Substitutions in a minibinder against a nuclear transport factor 2 family protein

The starting design is a minibinder of 65 residues with three helices. Its first two helices and the loop between them form most of the interface, lying against helices, strands and loops of the target, a nuclear transport factor 2 family protein. All structures and binding effects described here are computed predictions, not experimental findings.

Target sequence: MRHDTYQKIIENYIDAYNSFDIDRMLLDMHDDIKFENTSNGEINLTTNGIAELRNQAELARHLFRERKQTITGIKFNADQVEVKIDYYGILAVDFSDELKTGDVIELKGSSIFRFKDNKIIELKDIG

Starting design: FDEEFIKERISMLLSPFAGAAFRYQYKEFLEKAYEEYAGDEEMQKLIQRKLNGMSATIEEDEKLA

Each trial alters the binder and is compared with the parent sequence, meaning the best design up to that point.

1. The substitution is L to P at position 46, in the third helix, where L46 only grazes target D97. The variant ranks about level with the parent sequence and is not kept. P46 has no stable contact with the target. Proline usually strains a helix, but this position may be too peripheral for that to register.

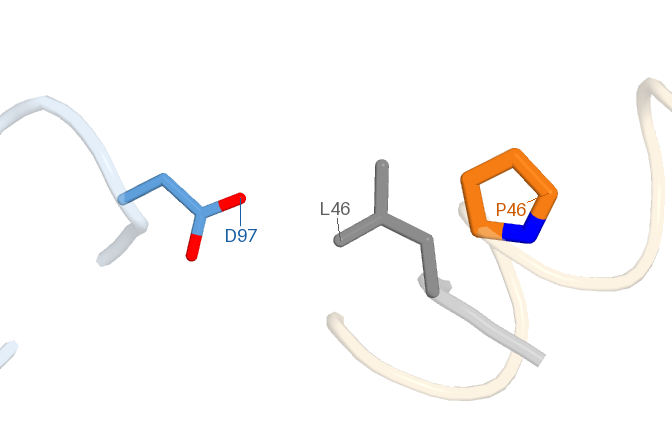
L to P at position 46, with the old side chain in gray, the new one in orange and target D97 in blue. Only one of the repeated predictions is pictured each time, with dashes for its possible hydrogen bonds; the text counts only contacts that most of the models share.

2. This trial makes I to P at position 10, in the first helix, where I10 rests against target L99, I105 and L107. The change is predicted to impair binding and is dropped. The variant cannot be placed reliably on the target. Proline probably both gives up hydrophobic contact and disturbs the helix, since it lacks a backbone amide hydrogen.

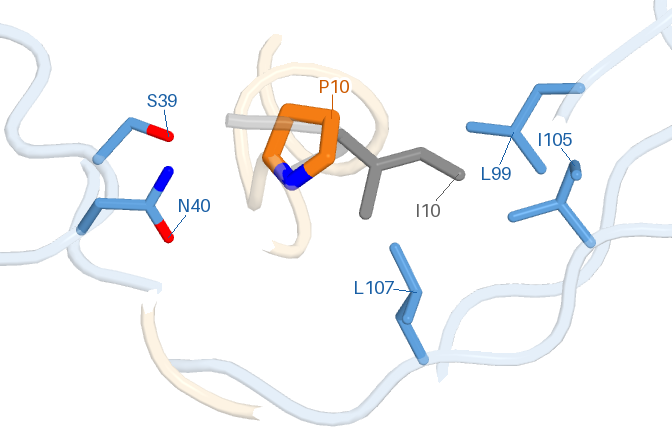
I to P at position 10, with target S39, N40, L99, I105 and L107.

3. L to E at position 13 replaces a first-helix leucine lying against target F64 and F95. The calculation strongly disfavors the variant, and L13 stays. No dependable bound arrangement emerges. A likely cause is the cost of burying a carboxylate beside aromatic rings that cannot compensate its charge.

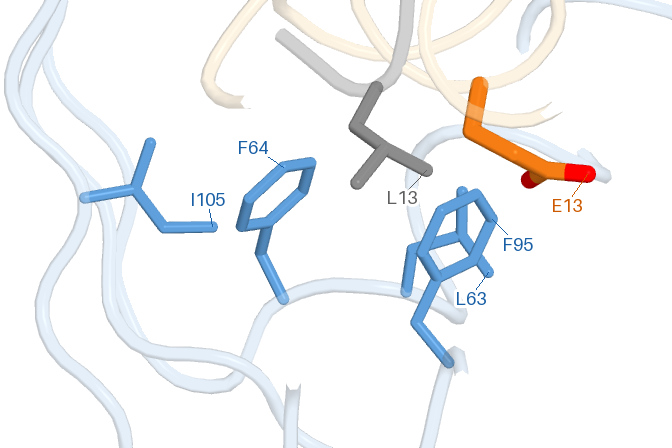
L to E at position 13, with target L63, F64, F95 and I105.

4. In the second helix, F to V at position 22 shrinks a side chain that contacts target F95. Predicted binding is essentially unchanged, and the parent sequence stands. V22 still meets target F95, which suggests that this contact does not require a ring. Elsewhere, binder A18 and Y26 gain contact with target F35 and F95, respectively, while binder S15 and P16 lose their packing against target D125 and M25.

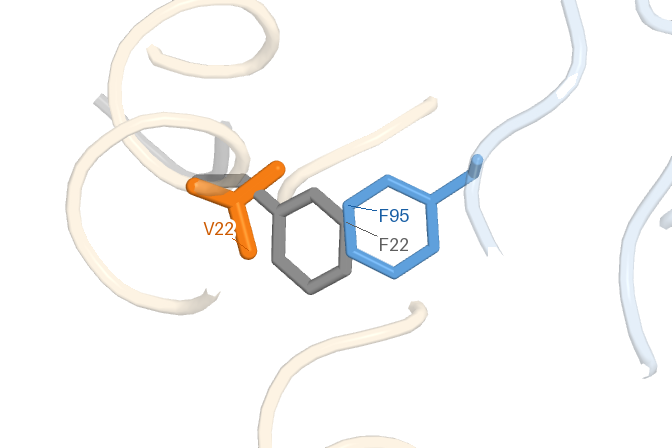
F to V at position 22, with target F95.

5. F to G at position 17 removes a loop side chain enclosed by target Y13, M25, L26, M29, F35, L53, A57 and L123. The variant is expected to be a much weaker binder and is discarded. Its position on the target is uncertain. Glycine presumably leaves this hydrophobic pocket empty and may also loosen the loop.

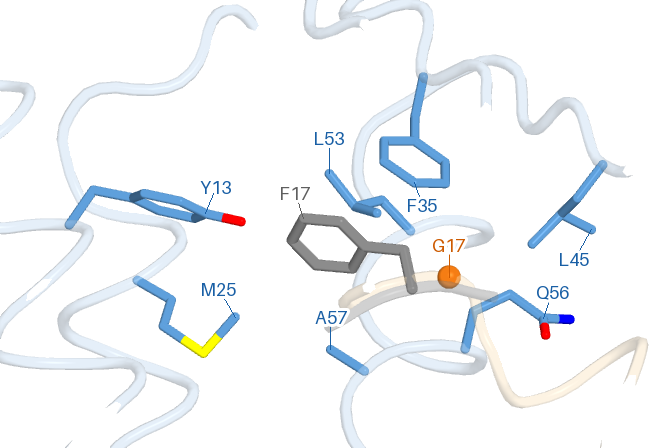
F to G at position 17, with target residues including Y13, M25, F35, L53 and A57.

6. The substitution is D to V at position 61, in the third helix, where D61 lightly brushes target L59. This variant ranks higher and becomes the parent sequence. V61 sits against target L59 and L63, a nonpolar surface that plausibly suits valine better than a charged aspartate. Binder T57 gains a hydrogen bond to the backbone of target D94, and the backbone of binder L64 gains one to target H62, suggesting a more closely seated third helix. Binder A18 also reaches target F35, while binder R23 loses target L63.

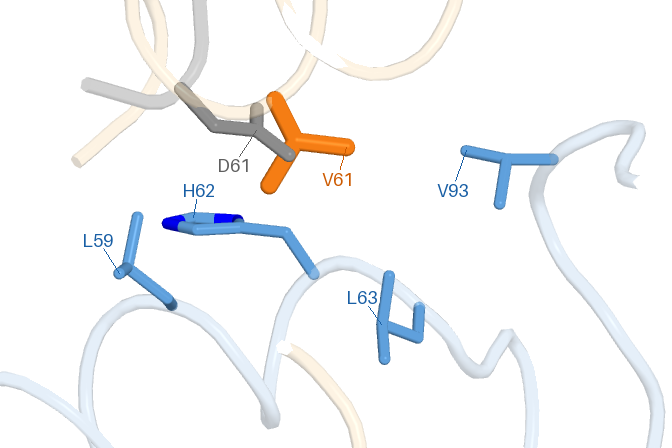
D to V at position 61, with target L59, H62, L63 and V93.

7. This trial combines L to R at position 13, L to G at position 14 and F to Y at position 22. L13 contacts target F64 and F95, and F22 contacts target F95 and L99. L14 lies among target F64, Y87, I105 and L107, with a backbone hydrogen bond to target Y17. The combination is predicted to bind far worse and is not carried forward. It yields no trustworthy model of the complex. Placing a charge at position 13 may contribute, in keeping with trial 3, but the three effects cannot be separated.

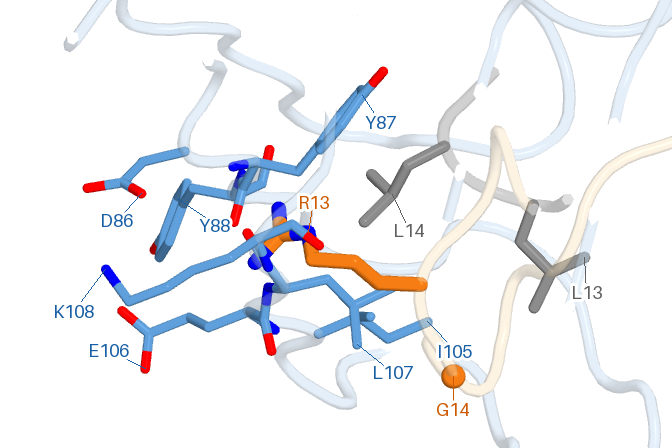
L to R at position 13 and L to G at position 14, overlaid on the earlier design's pose, with target residues including Y87, I105 and L107.

8. L to F at position 13 enlarges the side chain facing target F64 and F95. The variant ranks lower, so leucine is retained. F13 keeps those partners and adds target L99 and I105, and binder R23 regains target L63. However, binder A18 loses target F35, and binder T57 loses its hydrogen bond to target D94. In this parent sequence, accommodating the ring may shift the binder at the expense of contacts elsewhere.

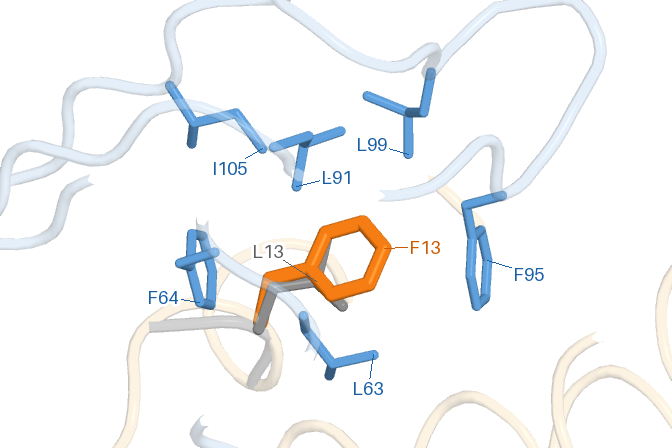
L to F at position 13, with target L63, F64, L91, F95, L99 and I105.

9. In the loop, P to I at position 16 replaces a proline resting on target Y17 and M25. The substitution is predicted to impair binding severely and is rejected. The bound geometry is left unresolved. A bulky, β-branched side chain may not fit the space or the backbone shape at this position.

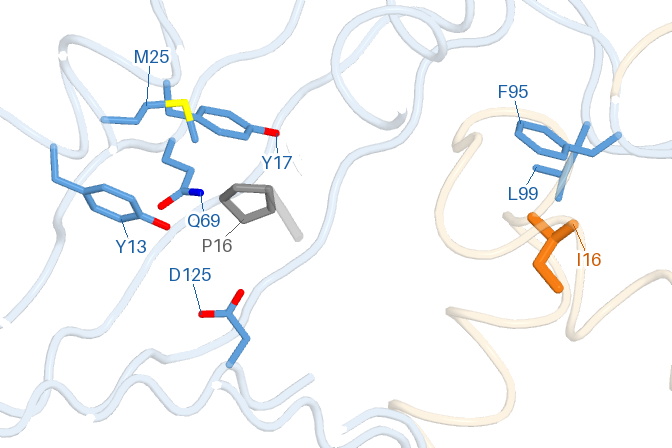
P to I at position 16, overlaid on the earlier design's pose, with target residues including Y13, Y17, M25 and Q69.

10. The substitution is R to L at position 23, in the second helix, where R23 leans on target F95. The calculation favors leucine, which enters the parent sequence. L23 contacts both L63 and F95 of the target, although binder I6 loses target L99 and binder V61 loses target L63. A compact nonpolar side chain probably matches this hydrophobic patch better than a long, charged one.

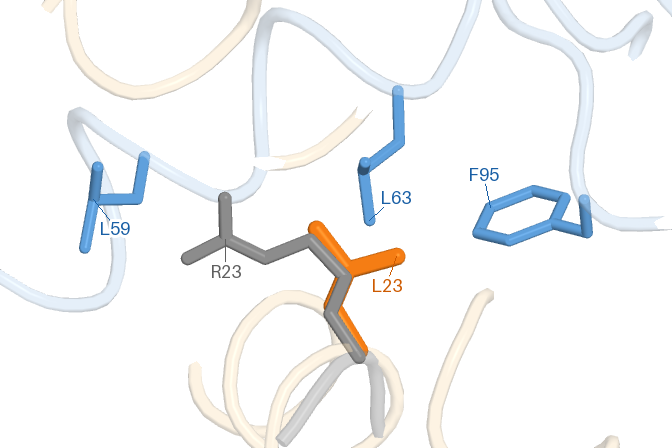
R to L at position 23, with target L59, L63 and F95.

11. M to V at position 54 shortens a third-helix side chain that also lies against target F95. The variant is expected to be a stronger binder and is adopted as the parent sequence. V54 only skims target F95. Binder K50 gains a salt bridge to target D97, and binder Y26 meets target S96. Against this, binder D2 approaches the like-charged target E98, and binder L13, P16 and A18 lose target F64, M25 and F35, respectively. These mixed changes do not clearly explain the gain.

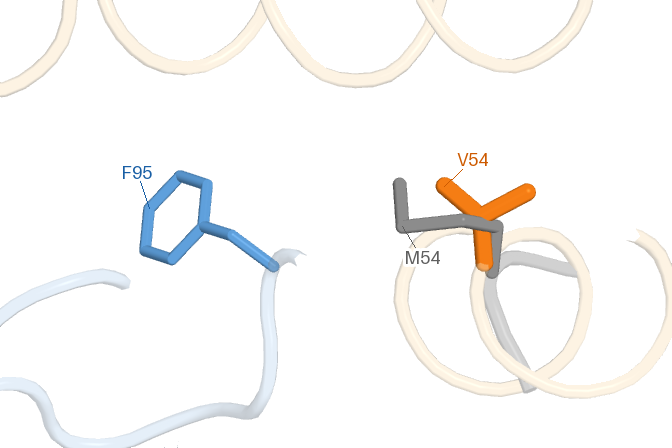
M to V at position 54, with target F95.

12. This trial makes F to Q at position 17, whose ring fills the pocket lined by target Y13, M25, F35, L53 and their neighbors. The variant is predicted to bind worse, and F17 remains. Q17 forms a hydrogen bond to target Y13 but keeps packing contacts only with target F35 and L53. The new bond apparently does not repay the lost hydrophobic burial.

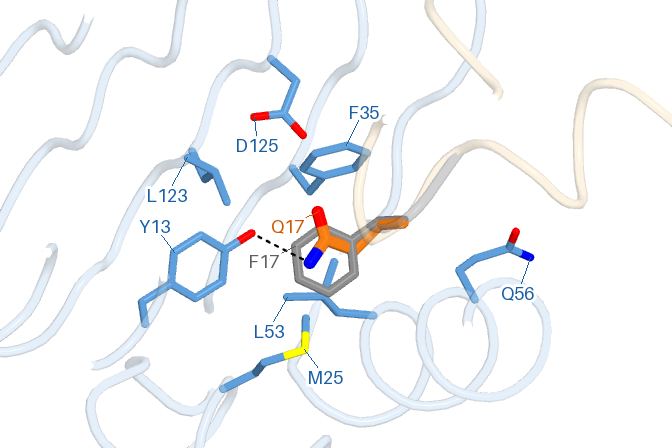
F to Q at position 17, with target residues including Y13, M25, F35, L53 and L123.

13. L to F at position 13 is repeated in a parent sequence that now carries L23 and V54, and in which L13 contacts target F95. There is no appreciable change in rank, and the substitution is not kept. F13 touches target F64, L91, F95, L99 and I105, and binder L14 reaches target K108. Binder F17 and T57 lose their packing against target M29 and D94, respectively. Comparison with trial 8 suggests that the ring's cost depends on the surrounding sequence, with the extra contacts bringing no net benefit in either case.

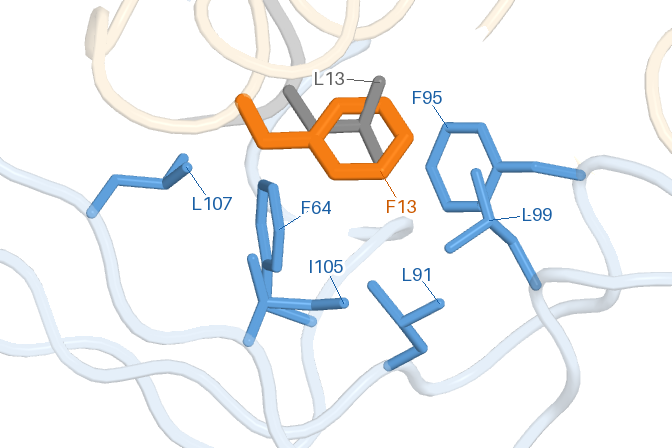
L to F at position 13, with target F64, L91, F95, L99, I105 and L107.

14. P to A at position 16 replaces the loop proline, which at this stage contacts target Y17. The calculation shows no clear preference, so proline stays. A16 preserves the contact with target Y17. Set beside the isoleucine result, this suggests that small size matters more here than the proline ring.

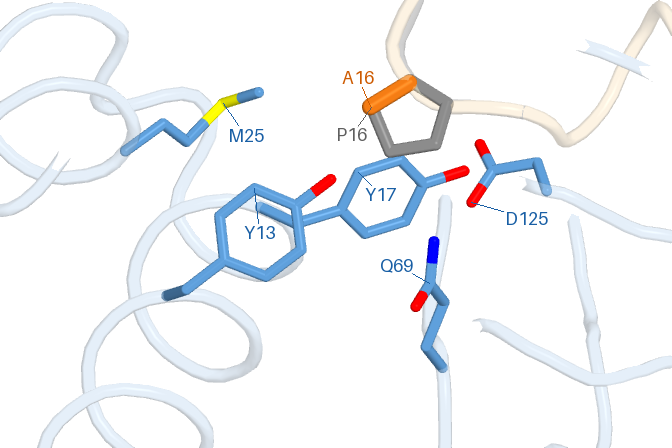
P to A at position 16, with target Y13, Y17, M25, Q69 and D125.

15. This trial combines S to Q at position 11, A to Y at position 20 and A to Y at position 65. S11 hydrogen-bonds to target S39 and touches target G127, while both alanines contact target L59. The set is disfavored by the calculation and is dropped. Q11 keeps the serine's partners, adding a hydrogen bond to target N37 and contact with target I126. Both tyrosines retain target L59, and Y65 also hydrogen-bonds to target N55 and lies against it and target E58. Binder P16 regains target M25. The added contacts do not account for the decline, and no single substitution can be blamed.

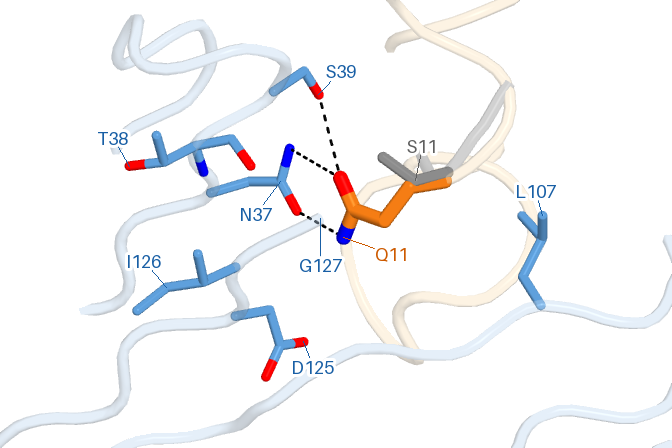
S to Q at position 11, with target residues including N37, S39, I126 and G127.

16. E to R at position 60 reverses the charge of a third-helix residue in marginal contact with target V93. The variant is predicted to bind about as well as the parent sequence, which is retained. R60 makes only glancing contact with target A92 and V93, and binder T57 loses its packing against target D94. Charge seems to matter little at this edge of the interface.

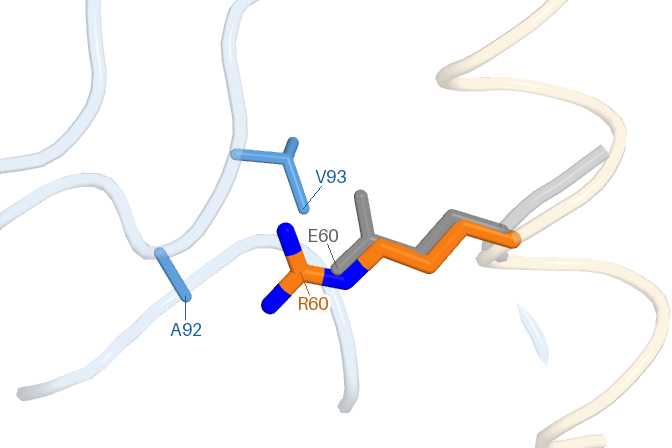
E to R at position 60, with target A92 and V93.

17. This trial combines L to G at position 14, G to P at position 19 and A to S at position 20. L14 contacts target F64, Y87, I105 and L107, and its backbone hydrogen-bonds to target Y17. G19 scarcely reaches target L63 and F95, and A20 rests on target L59. The combination is predicted to improve binding and becomes the parent sequence. The G14 backbone now hydrogen-bonds to target Q69, P19 fits against target A60, F64 and F95, and S20 adds a hydrogen bond to target Q56 while keeping target L59. Binder L13, P16 and F17 gain target F64, Q69 and Q56, respectively, while binder F17 and T57 lose packing against target M29 and D94. The segment around the loop may settle in a way that offsets the missing leucine, but the credit belongs to the set. G14 also appears in trial 7, so its own effect remains unknown.

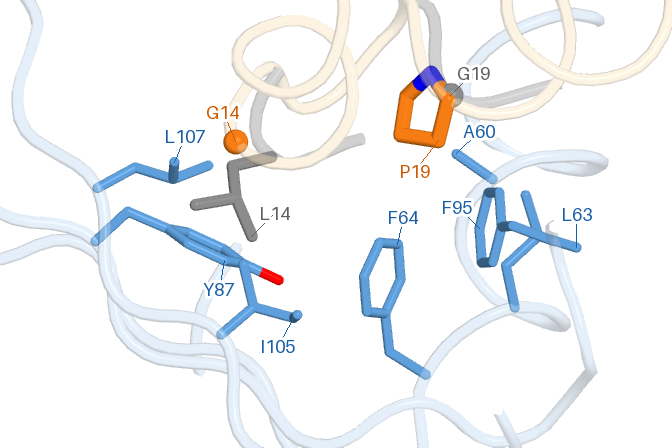
L to G at position 14 and G to P at position 19, with target residues including A60, F64, Y87, F95 and L107.

18. P to A at position 16 is repeated, with the proline now touching target Y17 and Q69. The two sequences rank about equally, and the parent sequence is unchanged. A16 keeps only target Y17, and binder P19 loses target F95. A small residue again appears sufficient.

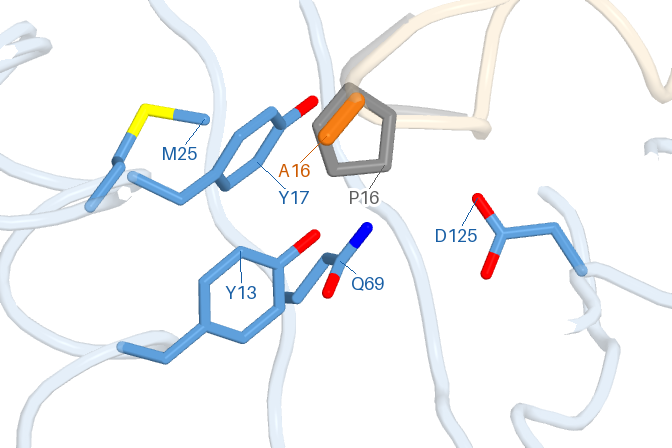
P to A at position 16, with target Y13, Y17, M25, Q69 and D125.

The best design overall comes from trial 17. It differs from the starting design by G14, P19, S20, L23, V54 and V61, ranks far higher, and has a confidently predicted interface.

Final design: FDEEFIKERISMLGSPFAPSAFLYQYKEFLEKAYEEYAGDEEMQKLIQRKLNGVSATIEEVEKLA

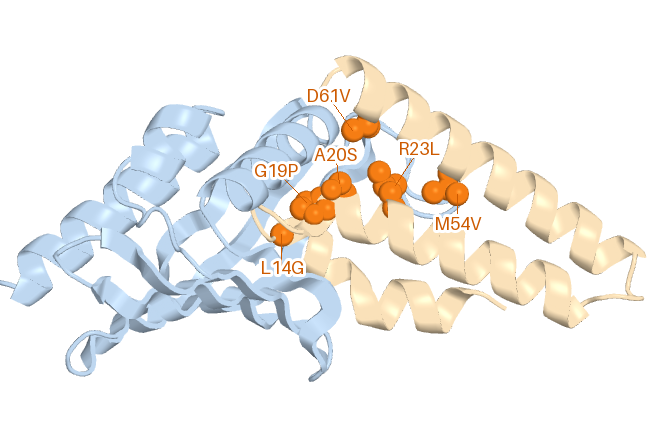
The whole final complex, with the target in pale blue, the binder in pale orange and side chains that differ from the start as orange spheres.

Against this target, the predictions favor a large hydrophobic anchor at binder position 17, where phenylalanine fills the pocket around target Y13, M25, F35 and L53, next to a small proline or alanine at position 16. They also favor aliphatic side chains along the target's nonpolar surface: binder I10 against target L99 and L107, binder L13 against target F64 and F95, binder L23 against target L63 and F95, and binder V61 against target L59 and L63. Binder G14, P19 and S20 are favored as a group, and valine is preferred to methionine at position 54 for unclear reasons. Positions 22, 46 and 60 tolerate the single substitutions tried. The predictions argue against proline at position 10, charge at position 13, branched bulk at position 16, and glycine or a polar side chain at position 17. Larger side chains that add contacts, as in trials 8, 13 and 15, do not on that account improve predicted binding.